# Tuning a nanobody against UPF0235 protein D6682_06040

The target is UPF0235 protein D6682_06040, from unclassified Zetaproteobacteria.

Target sequence: MIPEGVCDCGSDGLYLRVHAQPGARNPGVRGLHGNAVKVAVREAAEGGKANRAVAQVVAEGLGVTVRDVTVRSGRTARAKRLFIAGDAQLLRRRLLDWLGLREG

Starting nanobody, numbered sequentially: EVQLQASGGGFVQPGGSLRLSCAASGATISRFSMGWFRQAPGKEREFVSAITAGDGSTHYYADSVKGRFTISRDNSKNTVYLQMNSLRAEDTATYYCAWVGYYQGSWRALYWGQGTQVTVSS

Backbone model:
Amino acid sequence: MIPEGVCDCGSDGLYLRVHAQPGARNPGVRGLHGNAVKVAVREAAEGGKANRAVAQVVAEGLGVTVRDVTVRSGRTARAKRLFIAGDAQLLRRRLLDWLGLREG
Amino acid sequence: EVQLQASGGGFVQPGGSLRLSCAASGATISRFSMGWFRQAPGKEREFVSAITAGDGSTHYYADSVKGRFTISRDNSKNTVYLQMNSLRAEDTATYYCAWVGYYQGSWRALYWGQGTQVTVSS
Repeated sequence: MIPEGVCDCGSDGLYLRVHAQPGARNPGVRGLHGNAVKVAVREAAEGGKANRAVAQVVAEGLGVTVRDVTVRSGRTARAKRLFIAGDAQLLRRRLLDWLGLREG
Repeated sequence: EVQLQASGGGFVQPGGSLRLSCAASGATISRFSMGWFRQAPGKEREFVSAITAGDGSTHYYADSVKGRFTISRDNSKNTVYLQMNSLRAEDTATYYCAWVGYYQGSWRALYWGQGTQVTVSS
């Protein structure tokens, strides 16, 4: 079951809530944290390195180029909002498949 | 609407070669990580190969095909290829291309294309 508000379809892409887990040995998706996708990264949640690491994990998971993934808010916080350029409905379906989730 | 169509299958003798193509419509394939899976009769689909999205693509192969199969792409033709050399009877399967994503150490198909049959027999 996908949490309400974890993602939102825009006209030119998908917005995604992410919760960054800093200090991990291996980057990767770790399931859900409330209404956000939990993403482990080696870097501290603050600063530009964490943002690139989070974008890379999401891009690899959805099978898209990292150039299509940007951090739109929360650049210095653990709670981040990402934008993935592309067909929003297709990306949302791929997000569900990637995480093993179903529509409500 | 995104569509993925695999083609280039056929009959070939052991030791022979085939090149499969996966043409995409409705999407720019260079923006996606793409892969190949195969399914022999009575078996589950299994991973064959993947190529990552972007400029500096990384290539992945199942152990059973390393050294014999090569994945590549031609972004100008919106097409991914699988060059299959030194084919064996056990390579007989329907081959599917897919948009793939990486999850916890393995590649997953996120969108399946249509398949093409490869038959390796004397």

All structures and binding effects here are a model's predictions, not measurements.

## Step 1: D55I, G101D, Y103F

Problem: The nanobody's Asp55 forms a salt bridge with target Arg67, Gly101 grazes target Glu60, and Tyr103 rests on target Val29 and Trp98. What do Ile, Asp and Phe do?

Solution: Computed binding goes down sharply, with no reliable pose. Ile cannot form the salt bridge, and Asp101 may be repelled by Glu60.

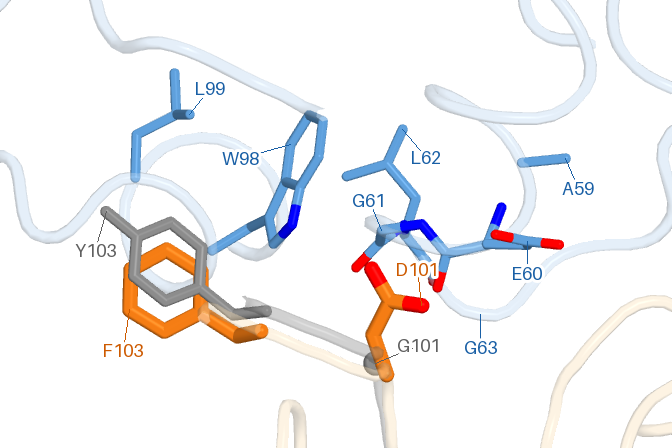
G101D and Y103F overlaid on the earlier pose near target Glu60 and Trp98, with old side chains gray, new ones orange and target residues blue. Here and below, any dashes link polar atoms that lie close in one sampled model; the text goes by what most predictions agree on, which may be fewer bonds.

## Step 2: V100S, Y102W, Y111W

Problem: Val100 brushes the target, Tyr102 hydrogen-bonds through its backbone to target Glu60 and Trp98, and Tyr111 leans on target Arg94. How do a serine and two tryptophans fare?

Solution: Predicted affinity falls steeply, and the placement becomes uncertain. The larger rings may not fit.

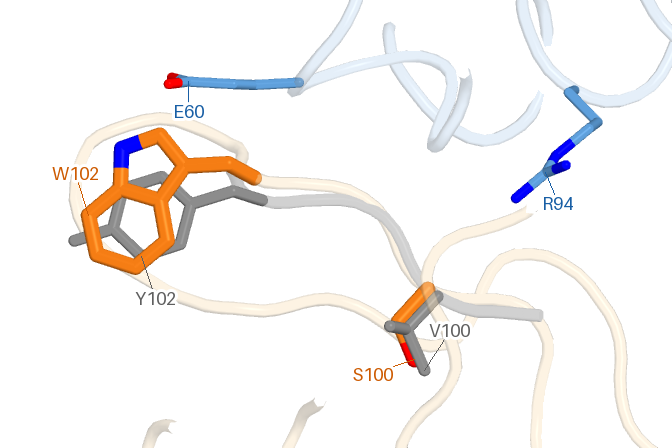
Y102W and V100S beside target Glu60 and Arg94.

## Step 3: D55T, Y111E

Problem: Asp55 pairs with target Arg67, and Tyr111 lies against target Arg94. What if they become Thr and Glu?

Solution: Computed binding goes down, without a dependable pose. Glu might complement arginine, but that apparently cannot offset losing both a ring and an existing salt bridge.

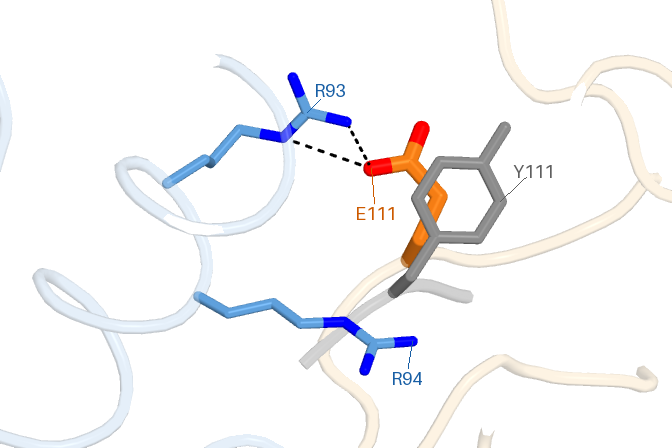
Y111E near target Arg93 and Arg94.

## Step 4: R31S, L110I

Problem: Arg31 contacts target Thr65 and forms a salt bridge with target Asp68. Leu110 nestles among target Leu62, Arg94, Asp97 and Trp98. Can Ser and Ile stand in?

Solution: The pair is predicted to destabilize the complex greatly, leaving no trustworthy pose. Ser lacks arginine's reach and charge, and Ile's earlier branching may spoil the packing.

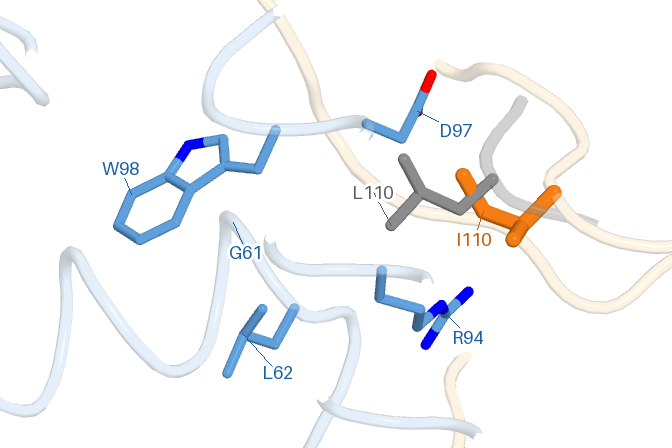
L110I among target Leu62, Arg94, Asp97 and Trp98.

## Step 5: F32L, G101L, Y102F

Problem: Phe32 covers target Val64, while Gly101 and Tyr102 run past target Glu60. What follows from two leucines and a phenylalanine?

Solution: Predicted affinity falls a long way, and the model cannot place the nanobody reliably. Position 101 may lack room for a side chain.

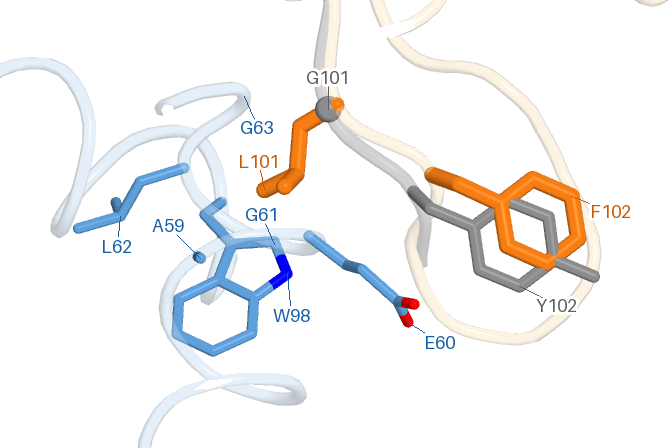
G101L and Y102F overlaid on the earlier pose near target Glu60 and Gly61.

## Step 6: F32Y, S33Y

Problem: Phe32 sits on target Val64, and Ser33 meets target Gly63, backbone to backbone. What happens with tyrosine at both?

Solution: Computed binding goes up sharply, making this the running best. Tyr32 stays on Val64. Tyr33 keeps the backbone hydrogen bond, spreads over target Glu60, Gly63 and Val64, and hydrogen-bonds to target Gln56. Glycine leaves exposed backbone that a flat ring can cover, which may explain the gain, though both mutations could contribute.

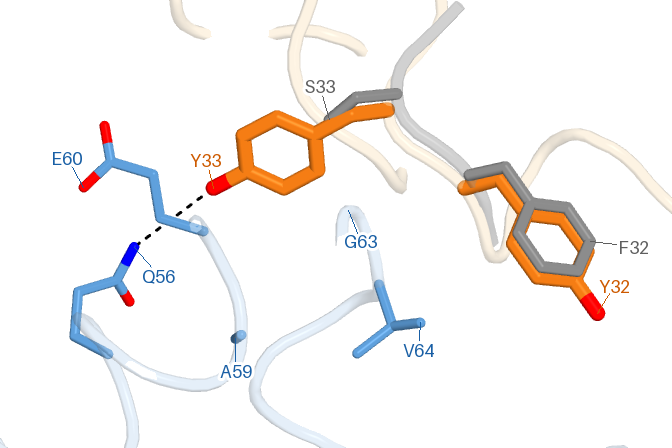
S33Y and F32Y with target Gln56, Glu60, Gly63 and Val64.

## Step 7: Y33S, Q104F

Problem: Tyr33 spans target Gln56, Glu60, Gly63 and Val64, and Gln104 hydrogen-bonds to the backbone of target Trp98. What do Ser and Phe bring?

Solution: Predicted affinity falls. Ser33 holds only Gly63, and Phe104 gives up the hydrogen bond to lie on target Val29. That new contact seems too little compensation.

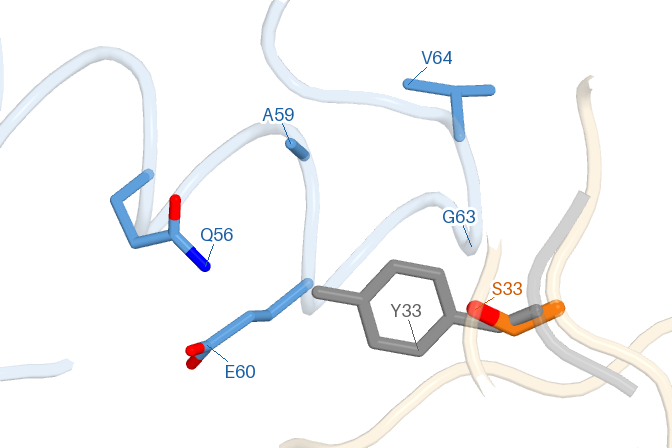
Y33S against target Gln56, Glu60, Gly63 and Val64.

## Step 8: Y33Q, A53E, G101Y

Problem: Tyr33 covers target Gly63 and its neighbours, Ala53 touches target Thr65, and Gly101 skims target Gly61. How do Gln, Glu and Tyr compare?

Solution: Computed binding goes far down, with no convincing pose. Losing the ring at 33 or crowding either small position could be responsible.

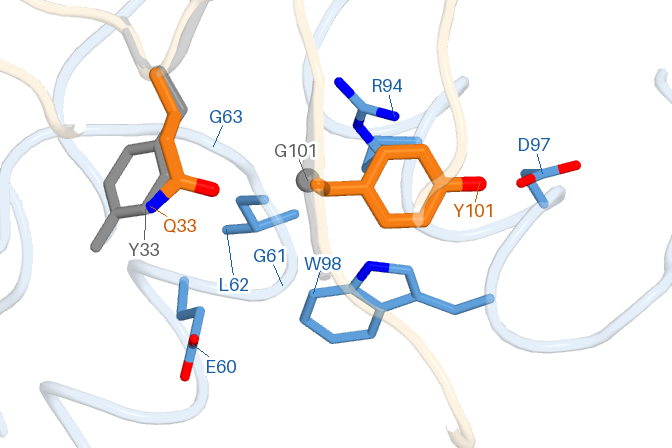
Y33Q and G101Y overlaid on the earlier pose near target Glu60, Gly61 and Gly63.

## Step 9: R31V, W99M

Problem: Arg31 pairs with target Asp68. Trp99 packs against target Leu90 and Arg94 and hydrogen-bonds to the backbone of target Leu62 and Gly63. Will Val and Met serve?

Solution: Predicted affinity falls heavily, and the pose is unresolved. Val has no charge and Met lacks tryptophan's ring NH, so two anchors probably go together.

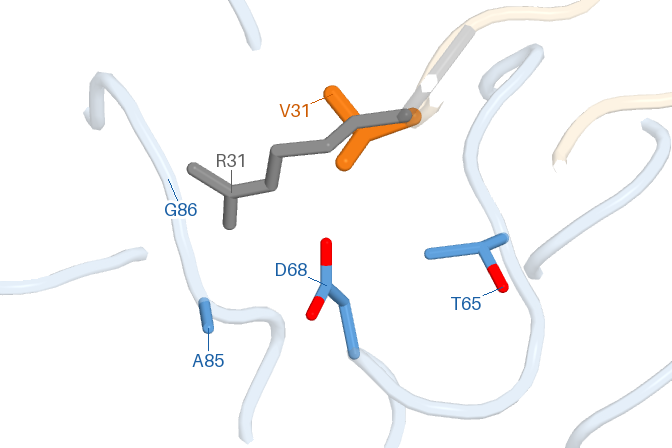
R31V overlaid on the earlier pose near target Thr65 and Asp68.

## Step 10: Y32F, Y33F

Problem: Both tyrosines touch target Val64, and Tyr33 hydrogen-bonds to target Gln56. What does removing their hydroxyls do?

Solution: It is predicted to destabilize the complex severely, and no clear pose emerges. The rings remain, so at least one hydroxyl appears to matter.

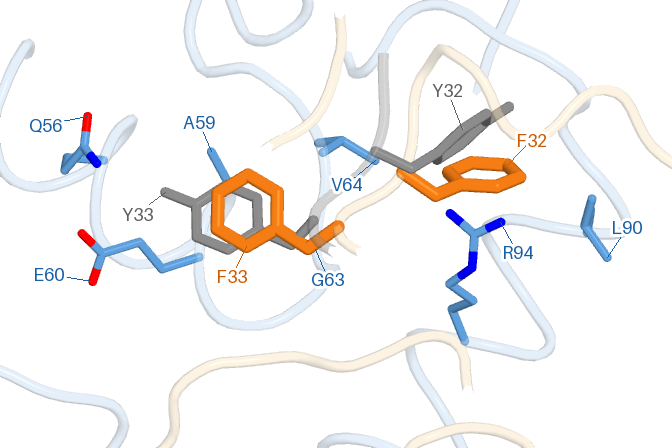
Y33F and Y32F near target Gln56, Gly63 and Val64.

## Step 11: V100D, Y102R, A109M

Problem: Val100 and Ala109 lightly touch target Arg94, while Tyr102 lies on target Glu60. How do Asp100, Arg102 and Met109 perform?

Solution: Computed binding goes down steeply, with the placement in doubt. The charges look complementary, but may disturb the shape of the CDR3 loop.

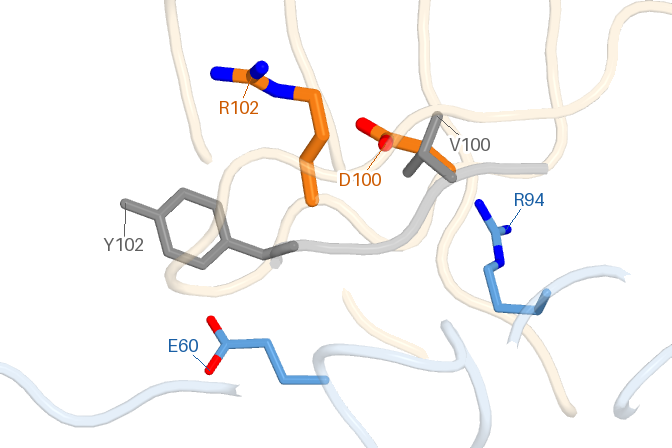
Y102R and V100D overlaid on the earlier pose near target Glu60 and Arg94.

## Step 12: Y33S, Y102F

Problem: Tyr33 and Tyr102 both pack against target Glu60. What comes of Ser and Phe?

Solution: Predicted affinity probably falls. Each keeps its backbone hydrogen bond, but neither packs on Glu60, and Arg31 loses its backbone bond to target Thr65. Reduced coverage is a plausible cause.

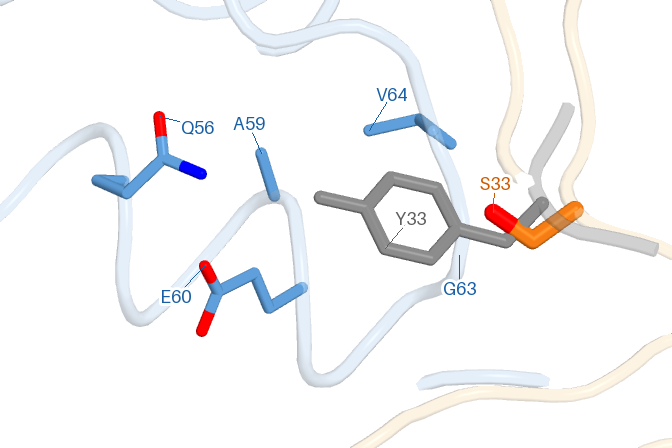
Y33S beside target Glu60, Gly63 and Val64.

## Step 13: A27L, A53G, R108N

Problem: Ala27 has no lasting target contact, Ala53 touches target Thr65, and Arg108 bonds to target Arg94 and forms a salt bridge with target Asp97. What about Leu, Gly and Asn?

Solution: The trio is predicted to stabilize the complex and becomes the running best. Leu27 grazes target Leu90, Gly53 eases off Thr65, and Asn108 keeps the backbone bond to Arg94 without the salt bridge. Elsewhere, Val2 gains packing on target Leu90, and Arg31 on target Asp68 and Ala85. The nanobody may settle more snugly, but no single mutation can be credited.

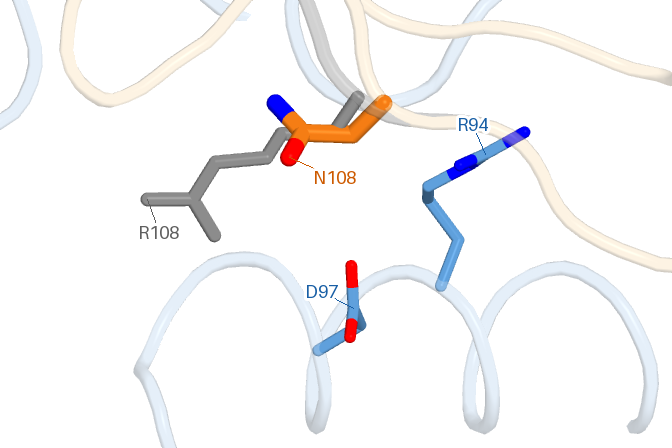
R108N with target Arg94 and Asp97.

## Step 14: Y33M, Y102N, L110V

Problem: Tyr33 covers target Glu60, Gly63 and Val64, Tyr102 bonds to that glutamate's backbone, and Leu110 rests on target Arg94. How do Met, Asn and Val do?

Solution: Computed binding goes down. Asn102 keeps the backbone bond, but Met33 holds only Gly63 and Val110 shifts to target Asp97. Tyr32 also loses a hydrogen bond to target Asp87. The smaller side chains likely fill the interface less well.

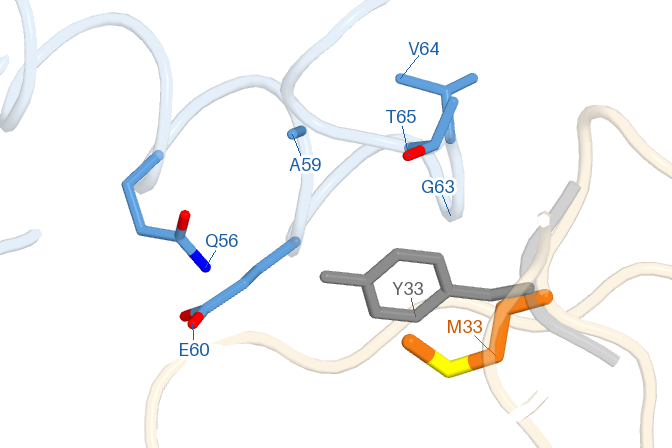
Y33M near target Glu60, Gly63 and Val64.

## Step 15: L27A, Y33S, Q104R

Problem: Leu27 brushes target Leu90, Tyr33 lies across target Gly63, and Gln104 bonds to target Trp98. What changes with Ala, Ser and Arg?

Solution: Predicted affinity falls sharply. Ala27 still brushes Leu90, but Ser33 misses target Glu60 and Val64, and Arg104 finds no stable partner. Those two losses are the likelier causes.

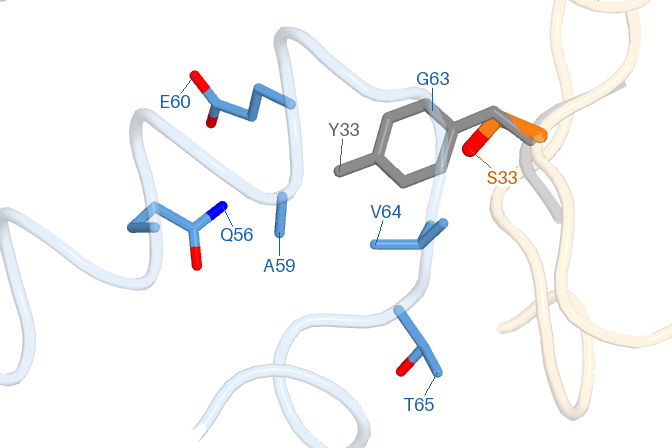
Y33S alongside target Glu60, Gly63 and Val64.

## Step 16: R31K, Y33L, Y111W

Problem: Arg31 engages target Thr65, Asp68, Ala85 and Gly86, Tyr33 covers target Glu60, Gly63 and Val64, and Tyr111 sits on target Leu90. Are Lys, Leu and Trp equivalent?

Solution: Computed binding goes down markedly. Trp111 adds target Arg93, but Leu33 holds only Gly63. Lys31 keeps the salt bridge yet loses Ala85 and Gly86, suggesting that arginine's broad, flat tip offers more than charge.

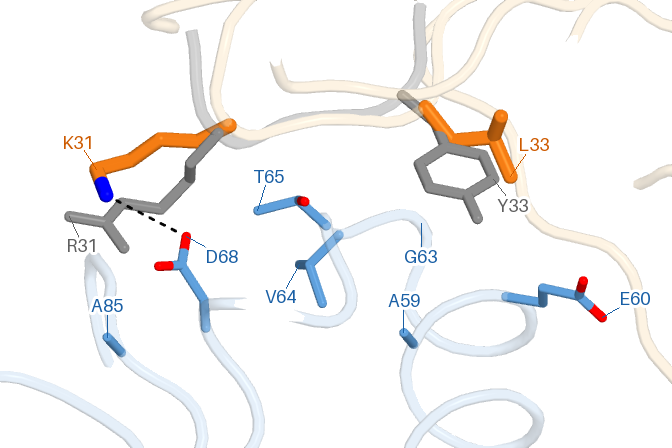
R31K and Y33L with target Gly63, Thr65, Asp68 and Ala85.

## Step 17: R31L, Y102T, N108Y

Problem: Arg31 pairs with target Asp68, while the backbones of Tyr102 and Asn108 bond to target Glu60 and Arg94. What do Leu, Thr and Tyr make of these sites?

Solution: They are predicted to destabilize the complex strongly. Thr102 keeps its bond, and Tyr108 reaches target Gly61, Trp98 and Arg102. However, Leu31 makes only glancing contact, and Tyr103 loses target Gly61 and Arg94, perhaps displaced by the new ring.

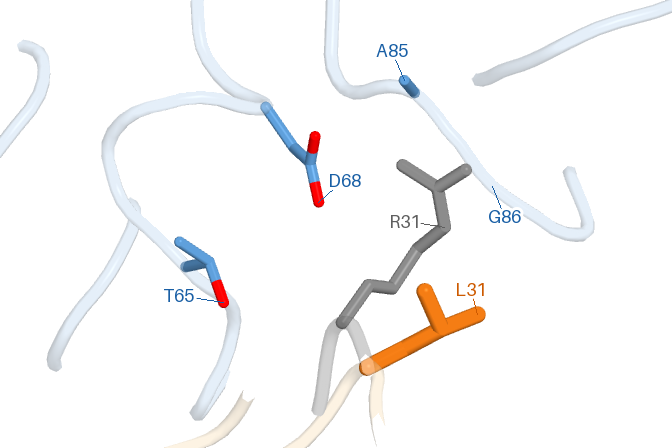
R31L near target Thr65, Asp68, Ala85 and Gly86.

## Step 18: Y32W, V100A

Problem: Tyr32 packs against target Val64 and hydrogen-bonds to the backbone of target Asp87, while Val100 grazes target Gly63 and Arg94. How do Trp and Ala fare?

Solution: Predicted affinity falls steeply, with no settled pose. Trp may be too bulky, and Val100 may help support its loop.

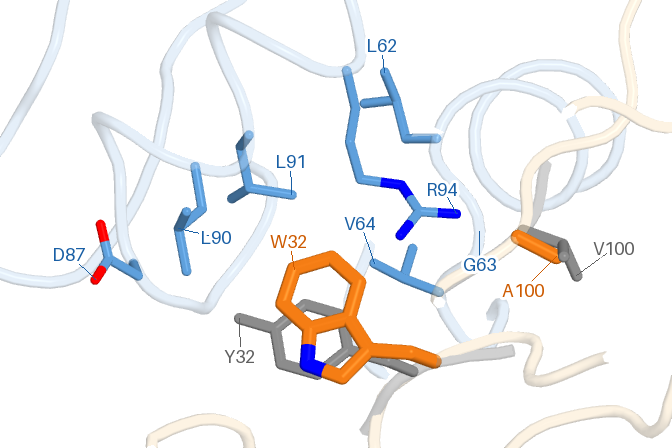
Y32W and V100A near target Val64, Asp87 and Arg94.

## Step 19: Y32F, Q104G

Problem: Tyr32 and Gln104 hydrogen-bond to the backbone of target Asp87 and Trp98, respectively. What results from Phe and Gly?

Solution: Computed binding goes down sharply. Phe32 stays on target Val64, but both hydrogen bonds vanish, and Arg31 loses packing on target Ala85 and Gly86. The polar tips probably help seat the loops.

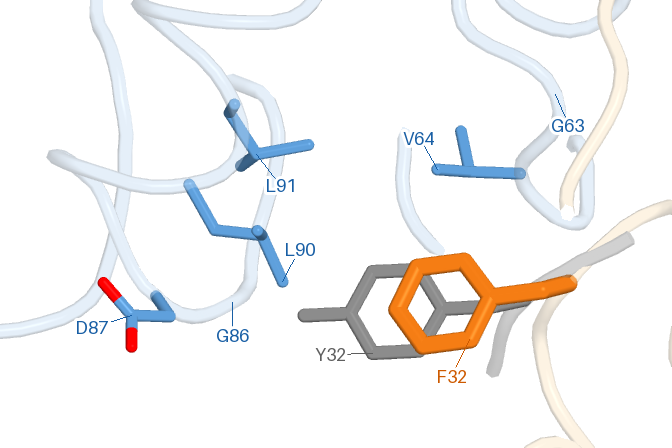
Y32F beside target Val64, Gly86 and Asp87.

## The resulting design

The best design comes from step 13 and carries A27L, F32Y, S33Y, A53G and R108N. Its predicted affinity is far above the starting nanobody's, with a confidently modelled interface.

Final sequence: EVQLQASGGGFVQPGGSLRLSCAASGLTISRYYMGWFRQAPGKEREFVSAITGGDGSTHYYADSVKGRFTISRDNSKNTVYLQMNSLRAEDTATYYCAWVGYYQGSWNALYWGQGTQVTVSS

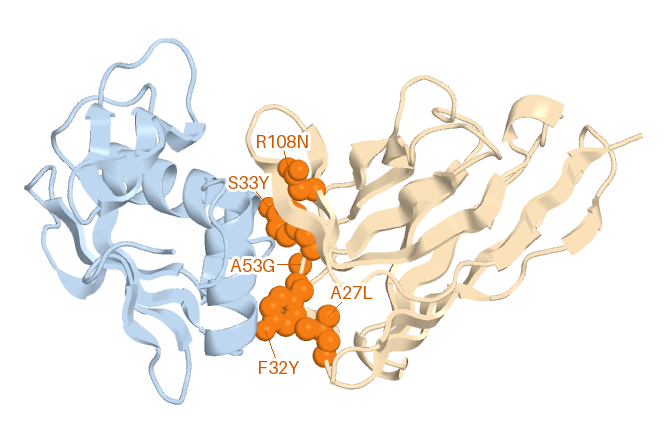
The final complex, with the target pale blue, the nanobody pale orange and mutated side chains as orange spheres.

## What this target wants

In CDR1, the predictions favor Arg31 against target Asp68 and Ala85, Tyr32 linking target Val64 and Asp87, and Tyr33 across target Glu60, Gly63 and Val64.

In CDR3, they favor large rings and hydrophobic side chains along the target helix bearing Leu90 and Arg94: Trp99, Tyr103, Leu110 and Tyr111. Tyr102 adds a backbone bond to target Glu60, and polar Gln104 bonds to target Trp98. Neutral Asn suffices at 108.

Because mutations always come in groups, individual preferences are inferred. Still, the predictions argue against replacing Arg31, shrinking Tyr33, removing the CDR1 hydroxyls, enlarging Gly101, or adding CDR3 charges simply because an opposite charge lies nearby.